# Substitutions in a nanobody directed at a phosphate transport regulator

The target was a phosphate transport regulator from Gammaproteobacteria.

Target sequence: MVVNFGIPEEMQEEFLHYVKRSLDAIHQAHRVIEEMDKLLETGFKGRELKLVNDMIQELDSIEDDTDQMQIKLRKMLYTIESRYNPIDVMFLYKIIEWVGVLADQAQRVGSRIELMLARS

Starting nanobody, numbered sequentially along the chain: QVQLQESGGGLVQAGGSLRLSCAASGSYVIINEMGWYRQAPGKQRELVAAIETYGDTKYANSVKGRFTISRDNAANTVYLQMNSLKPEDTAVYYCNVVREPYSSNAEEYWGQGTQVTVSS

Predicted complex (target, then binder):
Amino acid sequence: MVVNFGIPEEMQEEFLHYVKRSLDAIHQAHRVIEEMDKLLETGFKGRELKLVNDMIQELDSIEDDTDQMQIKLRKMLYTIESRYNPIDVMFLYKIIEWVGVLADQAQRVGSRIELMLARS
Amino acid sequence: QVQLQESGGGLVQAGGSLRLSCAASGSYVIINEMGWYRQAPGKQRELVAAIETYGDTKYANSVKGRFTISRDNAANTVYLQMNSLKPEDTAVYYCNVVREPYSSNAEEYWGQGTQVTVSS
Repeated sequence: MVVNFGIPEEMQEEFLHYVKRSLDAIHQAHRVIEEMDKLLETGFKGRELKLVNDMIQELDSIEDDTDQMQIKLRKMLYTIESRYNPIDVMFLYKIIEWVGVLADQAQRVGSRIELMLARS
Repeated sequence: QVQLQESGGGLVQAGGSLRLSCAASGSYVIINEMGWYRQAPGKQRELVAAIETYGDTKYANSVKGRFTISRDNAANTVYLQMNSLKPEDTAVYYCNVVREPYSSNAEEYWGQGTQVTVSS
């Protein structure tokens, strides 16, 4: 279901940053996959392996950011929630959660690749 | 740690076209904004165009409709397509990138510059 209601004005800037940073995680996971394809095609060269590992470390940093942003957004919502319809507040908490799940899944891609590389 | 490699400058006749490119090489990080500034002799450096990771653009009024900025996020590379060039576009063009980590200050990097000369 698509819910079409506005993000509270107090939260709009931080929510936009959170969404953009969560998209960064997905983007970085995609870059890791593409670089992994190159690594497999060219053999496991040290330079390419280092680059993939560095990208995964950056992906971990992005996910840490989104975790902090999620915590901040939940605190902001908690302080203003009494001024809004309770059902709308419930959907806002869910939207914040759903955006975070995307970043978490992106990080899990990186962690699985990192584990594969450690075993090889 | 972001290193910039610019290319595509040169001499062109008025009405002609050039395409500038700038790669953020060795880049395992997400670059938040990439763009081009220019500086003509005796003038201050001015923004030409900038593009954010997810597509938002801004242009100097003097180049709107003639210049198009784009980026390849996977390659961390920005392009400036310059059409209908005029002698007043003659300047050194500088690549500029901005990285905005959540928990630290924004980081800004500049290229060495590439000369664009438009003859009448």

All structures and effects on binding were computed with a model, and none was measured.

1. The first mutant was S27N+Y54H. In the starting parent, Ser27 of CDR1 made a backbone hydrogen bond with target Arg31, while Tyr54 of CDR2 lay against target Leu23 and hydrogen-bonded to its backbone and to Asp24. Predicted affinity decreased, and the parent was kept. The model could not place the mutant reliably, so neither substitution could be tied to a particular lost contact.

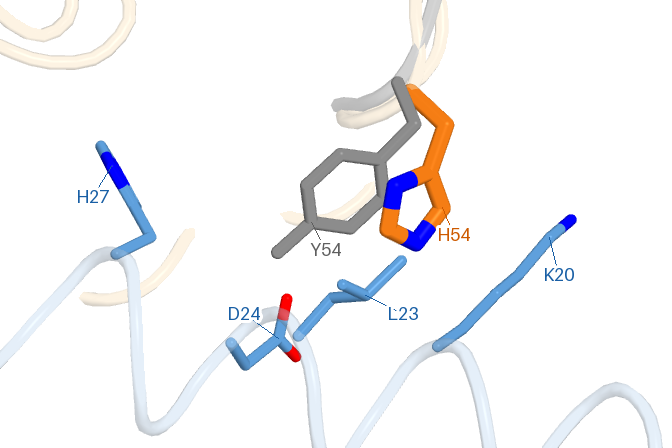
Y54H overlaid on the parent's pose, with the old side chain in gray, the new one in orange and target Lys20, Leu23, Asp24 and His27 in blue. The close-ups each come from a single predicted structure, whose polar contacts are dashed; the text follows the consensus of the predictions, so the two can differ.

2. Y28W+Y54I changed Tyr54 together with CDR1 residue Tyr28, which rested on target Asp54 and Met55 and made a backbone hydrogen bond with Gln28. This mutant was less likely to bind, by the model, and was set aside. Its binding geometry was uncertain. Isoleucine lacks tyrosine's ring and hydroxyl, and tryptophan needs more room, so either change may have contributed.

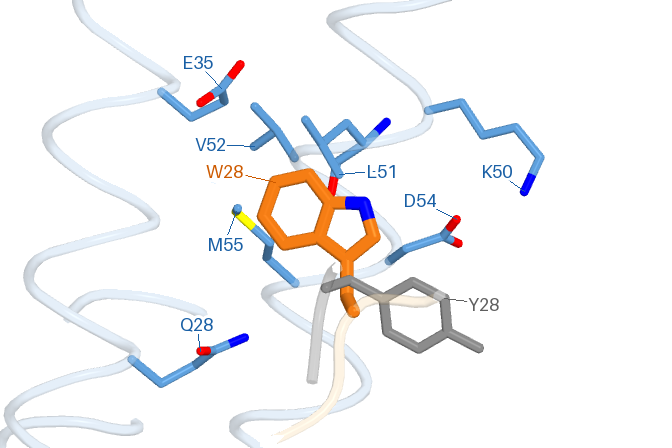
Y28W overlaid on the parent's pose, near target Gln28, Leu51, Asp54 and Met55.

3. V29D+Y102K introduced two charges. Binder Val29 touched target Glu58 and made a backbone hydrogen bond with Arg31, while Tyr102 of CDR3 lay across target Asp65, Gln68 and Met69. The pair was predicted to be strongly deleterious and was dropped. No dependable complex emerged, although repulsion between the new aspartate and target Glu58 was a plausible contributor.

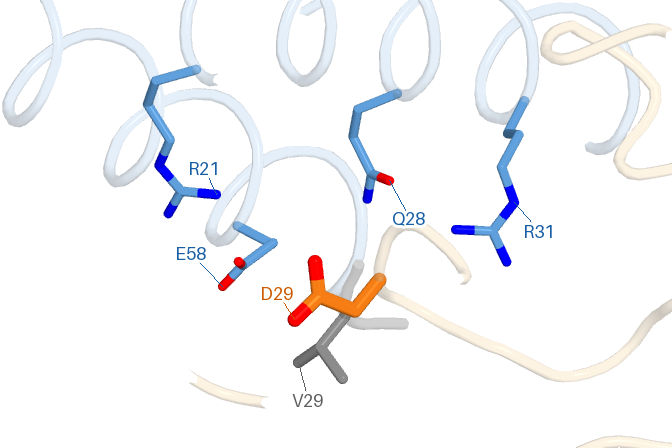
V29D with target Arg21, Gln28, Arg31 and Glu58.

4. S27W put a large aromatic side chain in place of binder Ser27, whose contact was the backbone hydrogen bond with target Arg31. Predicted affinity increased, and the mutant became the parent. Trp27 kept that bond without adding contacts of its own. Elsewhere, binder Tyr54 gained contact with target Lys20, and framework Ala74 lost its backbone hydrogen bond with target Arg31. These shifts did not clearly explain the gain.

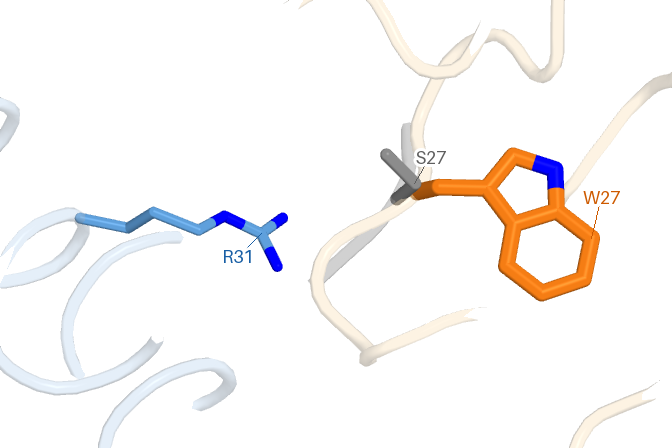
S27W beside target Arg31.

5. Y28F removed the hydroxyl from binder Tyr28, the ring resting on target Asp54 and Met55. The substitution was predicted to be deleterious and was not adopted. Phe28 preserved the old contacts and also reached target Glu58. Binder Ile30 gained contact with target His27, while binder Tyr102 lost target Gln68. The contacts offered no clear reason for the decrease.

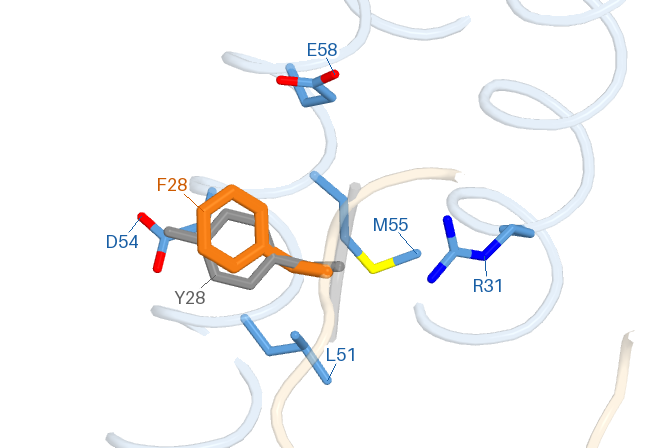
Y28F among target Arg31, Leu51, Asp54, Met55 and Glu58.

6. P101E replaced a CDR3 proline that had no persistent contact with the target. Predicted affinity decreased sharply, so Pro101 stayed. The model found no reliable arrangement for the complex. Because proline restricts the backbone, it may have held the loop in a useful shape, although the added negative charge could also have been responsible.

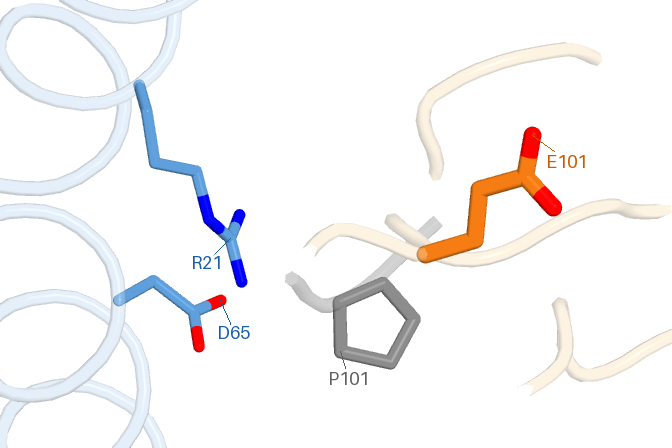
P101E with target Arg21 and Asp65.

7. Y102R exchanged the binder ring lying on target Asp65, Gln68 and Met69 for a flexible, positive side chain. By the model, the mutant was less likely to bind, and the parent stood. Its position on the target was unresolved. Arginine can pair with aspartate, but the result suggested that tyrosine's broad surface suited this site better than a complementary charge.

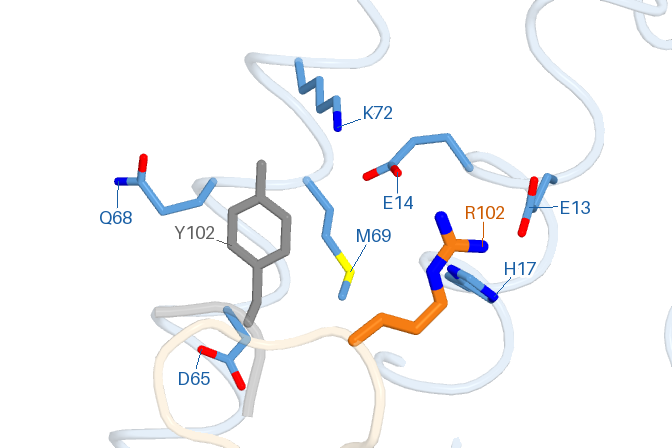
Y102R overlaid on the parent's pose, near target His17, Asp65, Gln68 and Met69.

8. N32K+Y102W altered Asn32 of CDR1, which only grazed target Asp24, and enlarged the binder ring lying on target Asp65, Gln68 and Met69. Predicted affinity fell steeply, and both substitutions were discarded. Without a trustworthy structure, the cause remained open. Either the longer lysine or the bulkier tryptophan might have fitted poorly.

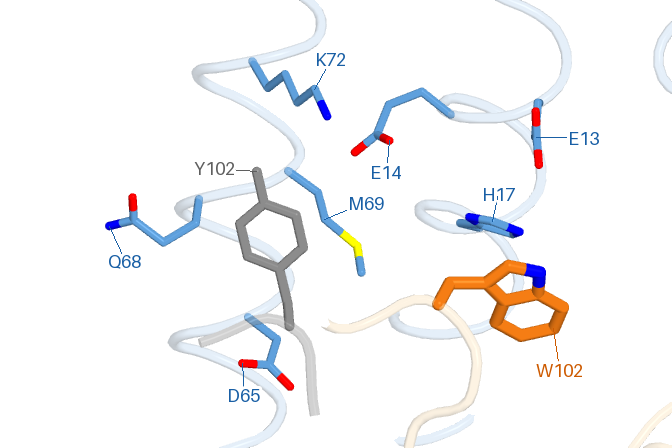
Y102W overlaid on the parent's pose, near target His17, Asp65, Gln68 and Met69.

9. R99L replaced Arg99 of CDR3, which formed a salt bridge with target Glu58 but also sat near the like charge of target Arg21. The change was predicted to be strongly deleterious, and Arg99 was retained. The mutant had no well-defined binding mode. Leucine cannot form a salt bridge, and that loss probably outweighed any relief of repulsion.

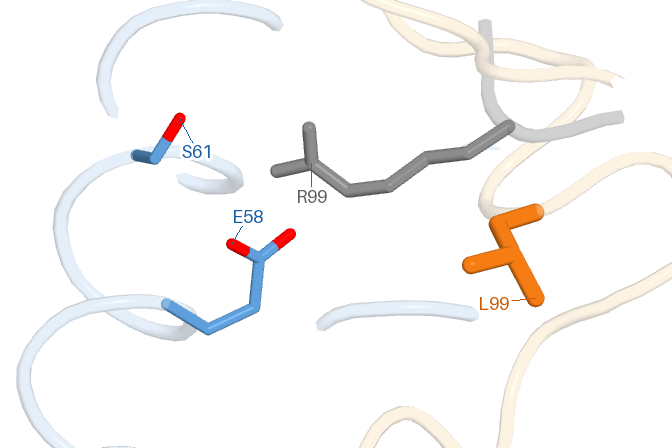
R99L with target Glu58 and Ser61.

10. W27Q+Y102K removed two binder aromatics: Trp27, with its backbone hydrogen bond to target Arg31, and Tyr102, on target Asp65, Gln68 and Met69. Predicted affinity decreased, leaving the parent unchanged. Gln27 kept the bond and touched target Leu51, and binder Asn32 gained a hydrogen bond to target Asp24. Lys102 engaged only target Asp65, through packing and a backbone hydrogen bond. Its narrower footprint may have mattered, but the loss of Trp27 could not be excluded as a cause.

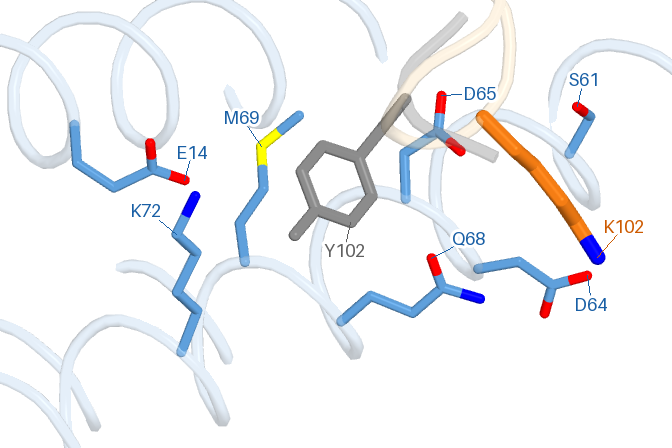
Y102K with target Asp64, Asp65, Gln68 and Met69.

11. Y54D+Y102E made two binder tyrosines acidic. Tyr54 contacted target Lys20, Leu23, Asp24 and His27, and Tyr102 covered target Asp65, Gln68 and Met69. The mutant was far less likely to bind, by the model, and was rejected. It could not be positioned with confidence. Each substitution removed a ring and put a carboxylate near a target aspartate, probably combining poorer packing with repulsion.

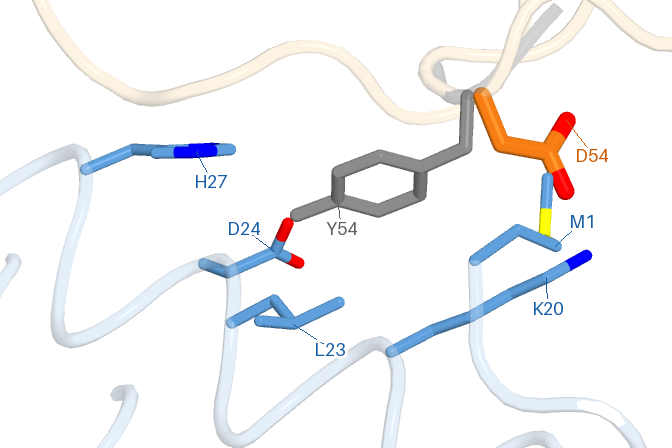
Y54D overlaid on the parent's pose, near target Lys20, Leu23, Asp24 and His27.

12. I30F+Y54H changed Ile30 of CDR1, which touched only target Asp24, and binder Tyr54, which met target Lys20, Leu23, Asp24 and His27. The pair was predicted to be roughly neutral, so the parent was kept. Phe30 spread across target Asp24, His27, Gln28, Glu58 and Ile62 and made a backbone hydrogen bond with Glu58. His54 still hydrogen-bonded to target Asp24 but lost His27, which binder Thr53 now touched, and binder Val29 lost target Glu58. A gain from one substitution may have offset a cost from the other.

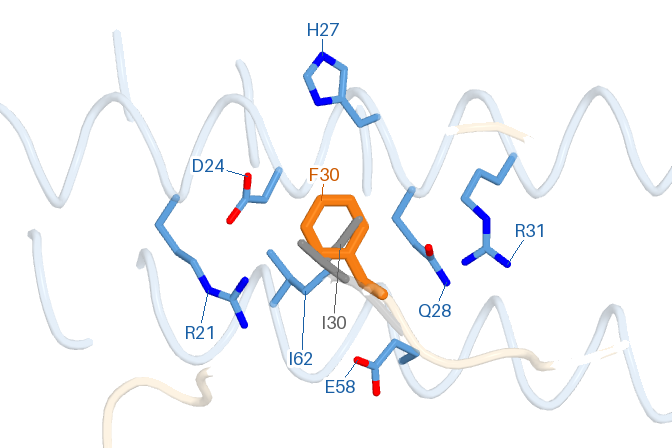
I30F among target Asp24, His27, Gln28, Glu58 and Ile62.

13. Y28F+I30F combined two CDR1 substitutions, at the tyrosine on target Asp54 and Met55 and the isoleucine on target Asp24. Predicted affinity increased, and both passed into the new parent. Phe30 again made its broad contacts and its backbone hydrogen bond with target Glu58, which binder Val29 no longer touched. Phe28 added a backbone hydrogen bond with target Arg31. Since Y28F alone had been deleterious in the same parent, the benefit pointed to I30F, whose ring probably filled the space between the target helices more fully.

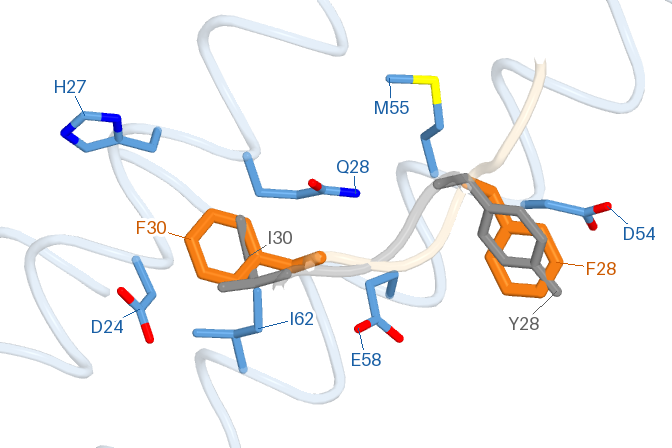
Y28F+I30F with target Asp24, His27, Gln28, Asp54, Met55, Glu58 and Ile62.

14. F30I+E100F reverted binder Phe30, which spanned target Asp24, His27, Gln28, Glu58 and Ile62, and replaced Glu100 of CDR3, in marginal contact with target Arg21. A large decrease in predicted affinity followed, and neither change was kept. Ile30 reached only target Asp24 and Gln28. Phe100 lay against target Arg21, Asp65 and Met69, while binder Tyr102 lost its contact with that methionine. The smaller residue at position 30 and competition between the CDR3 rings were both possible causes.

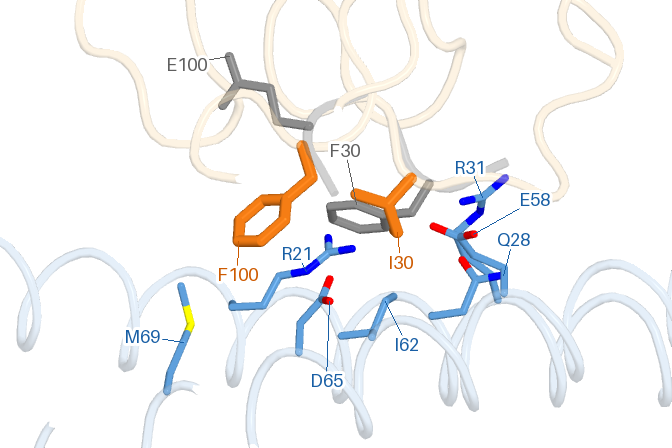
F30I+E100F with target Arg21, Gln28, Glu58, Ile62, Asp65 and Met69.

15. V29E placed an acid at binder Val29, whose remaining contact was a backbone hydrogen bond with target Arg31. It was predicted to be highly deleterious, and valine was retained. The model settled on no convincing complex. As in the earlier mutant containing V29D, a carboxylate near target Glu58 may have been repelled, and here no second substitution clouded the result.

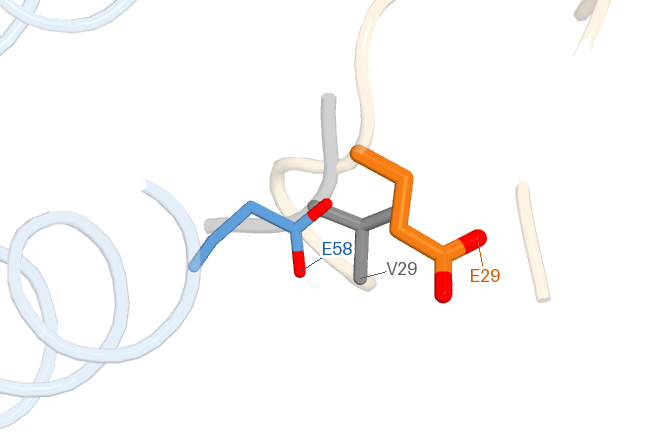
V29E beside target Glu58.

16. T53Y+E100S changed Thr53 of CDR2, which had no lasting target contact, and binder Glu100, which brushed target Arg21. The mutant was more likely to bind, by the model, and became the parent. Tyr53 rested against target His27, while Ser100 only skimmed target Arg21 and Asp65. Target Lys20 lost contact with binder Tyr54 and gained it with Tyr102, and binder Phe30 stopped packing against target Glu58. The new aromatic contact or the removal of an acid near target Asp65 could have helped, but neither was tested alone.

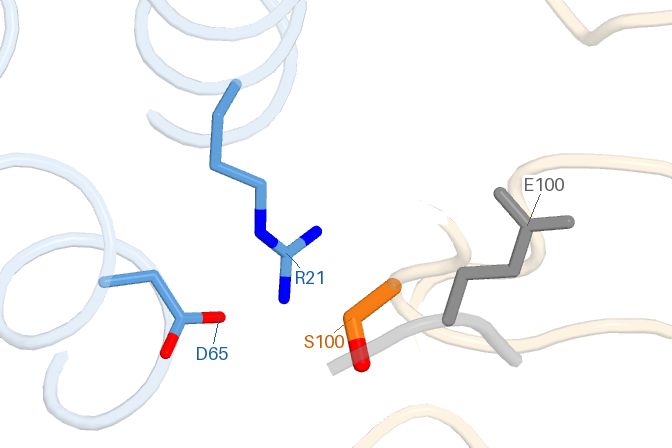
E100S with target Arg21 and Asp65.

17. F30M+R99S replaced binder Phe30, which lay on target Asp24, His27, Gln28 and Ile62, and binder Arg99, which paired with target Glu58 and hydrogen-bonded to Ser61. Predicted affinity decreased greatly, and the parent remained. Met30 touched only target Asp24, and Ser99 made no stable contact. Binder Val29 regained target Glu58, apparently too little to compensate for losing both the ring and the salt bridge.

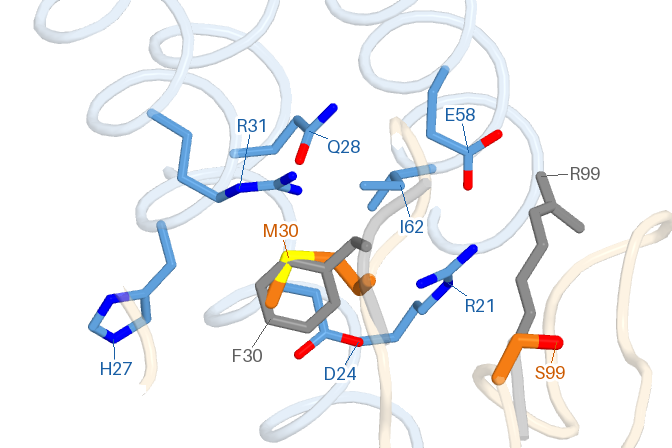
F30M+R99S with target Arg21, Asp24, His27, Gln28, Glu58 and Ile62.

18. G26W+N32Y enlarged two CDR1 residues: Gly26, just within reach of target Leu51, and Asn32, by now hydrogen-bonded to target Arg21 and Asp24. The combination was predicted to be severely deleterious and was not carried forward. Trp26 found no consistent partner, and Tyr32 made only glancing contact with target Lys20 and Asp24. Binder Phe30 traded packing against target His27 for Glu58. The lost hydrogen bonds offered one explanation, and the loss of glycine's backbone freedom another.

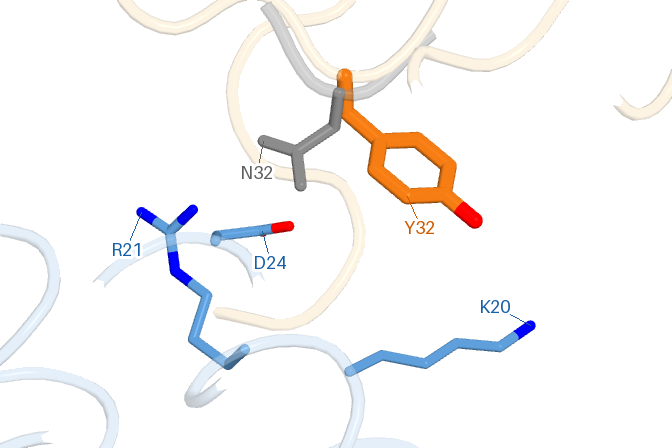
N32Y with target Lys20, Arg21 and Asp24.

19. Y53N+R99T shortened binder Tyr53, which leaned on target His27, and binder Arg99, the partner of target Glu58 and Ser61. The model rated this mutant much less likely to bind, and the parent was kept. Asn53 scarcely reached target Asp24 and His27, and Thr99 had no regular contact, although binder Trp27, Phe30 and Tyr54 gained some packing. Given the result with R99L, the missing salt bridge probably contributed, while the effect of Y53N remained unknown.

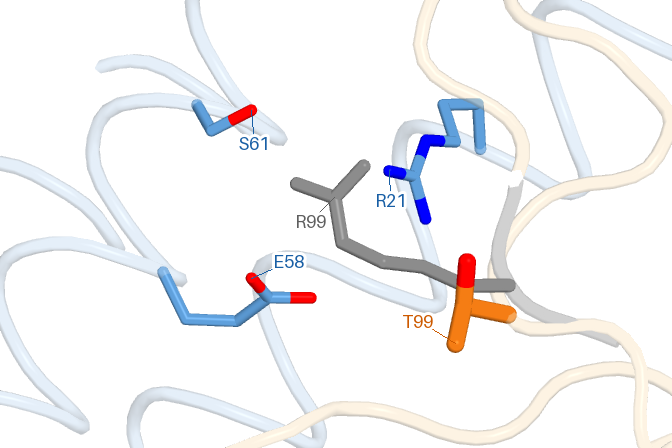
R99T with target Arg21, Glu58 and Ser61.

The best design was mutant 16, which carried S27W+Y28F+I30F+T53Y+E100S relative to the starting nanobody. Its predicted affinity was far higher than at the start, and its interface was modelled with confidence.

Final sequence: QVQLQESGGGLVQAGGSLRLSCAASGWFVFINEMGWYRQAPGKQRELVAAIEYYGDTKYANSVKGRFTISRDNAANTVYLQMNSLKPEDTAVYYCNVVRSPYSSNAEEYWGQGTQVTVSS

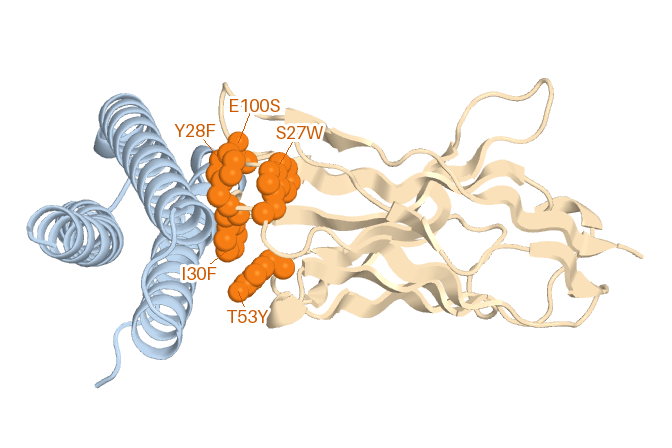
The whole final complex, with the target in pale blue, the binder in pale orange and the side chains that differ from the start as orange spheres.

Against this helical target surface, the predictions favored aromatic packing combined with specific polar partners. In CDR1, binder residues 27 to 29 made backbone hydrogen bonds with target Arg31, and tryptophan was preferred to serine at position 27. A ring at position 28 covered target Asp54 and Met55, with tyrosine preferred when compared directly with phenylalanine. The best-explained gain came from binder Phe30, which reached from target Asp24, His27 and Gln28 across to Ile62. The small, polar binder Asn32 hydrogen-bonded to target Arg21 and Asp24.

In CDR2, the favored design set Tyr53 against target His27 and Tyr54 against target Leu23, Asp24 and His27. Binder Glu52 and Asp56 formed salt bridges with target Lys20, although neither was varied. In CDR3, the predictions favored Arg99 opposite target Glu58 and Ser61, proline at position 101, and tyrosine at position 102, even though that ring finally lay on target His17 and Lys20 instead of its original partners. Serine was accommodated at position 100.

The model disfavored acids at binder positions 29 and 101, loss of Arg99, and arginine in place of Tyr102. Mutants with a nonaromatic residue at position 30 or 54, or a larger one at position 32, also had lower predicted affinity, although each carried a second substitution that may have shared the cost.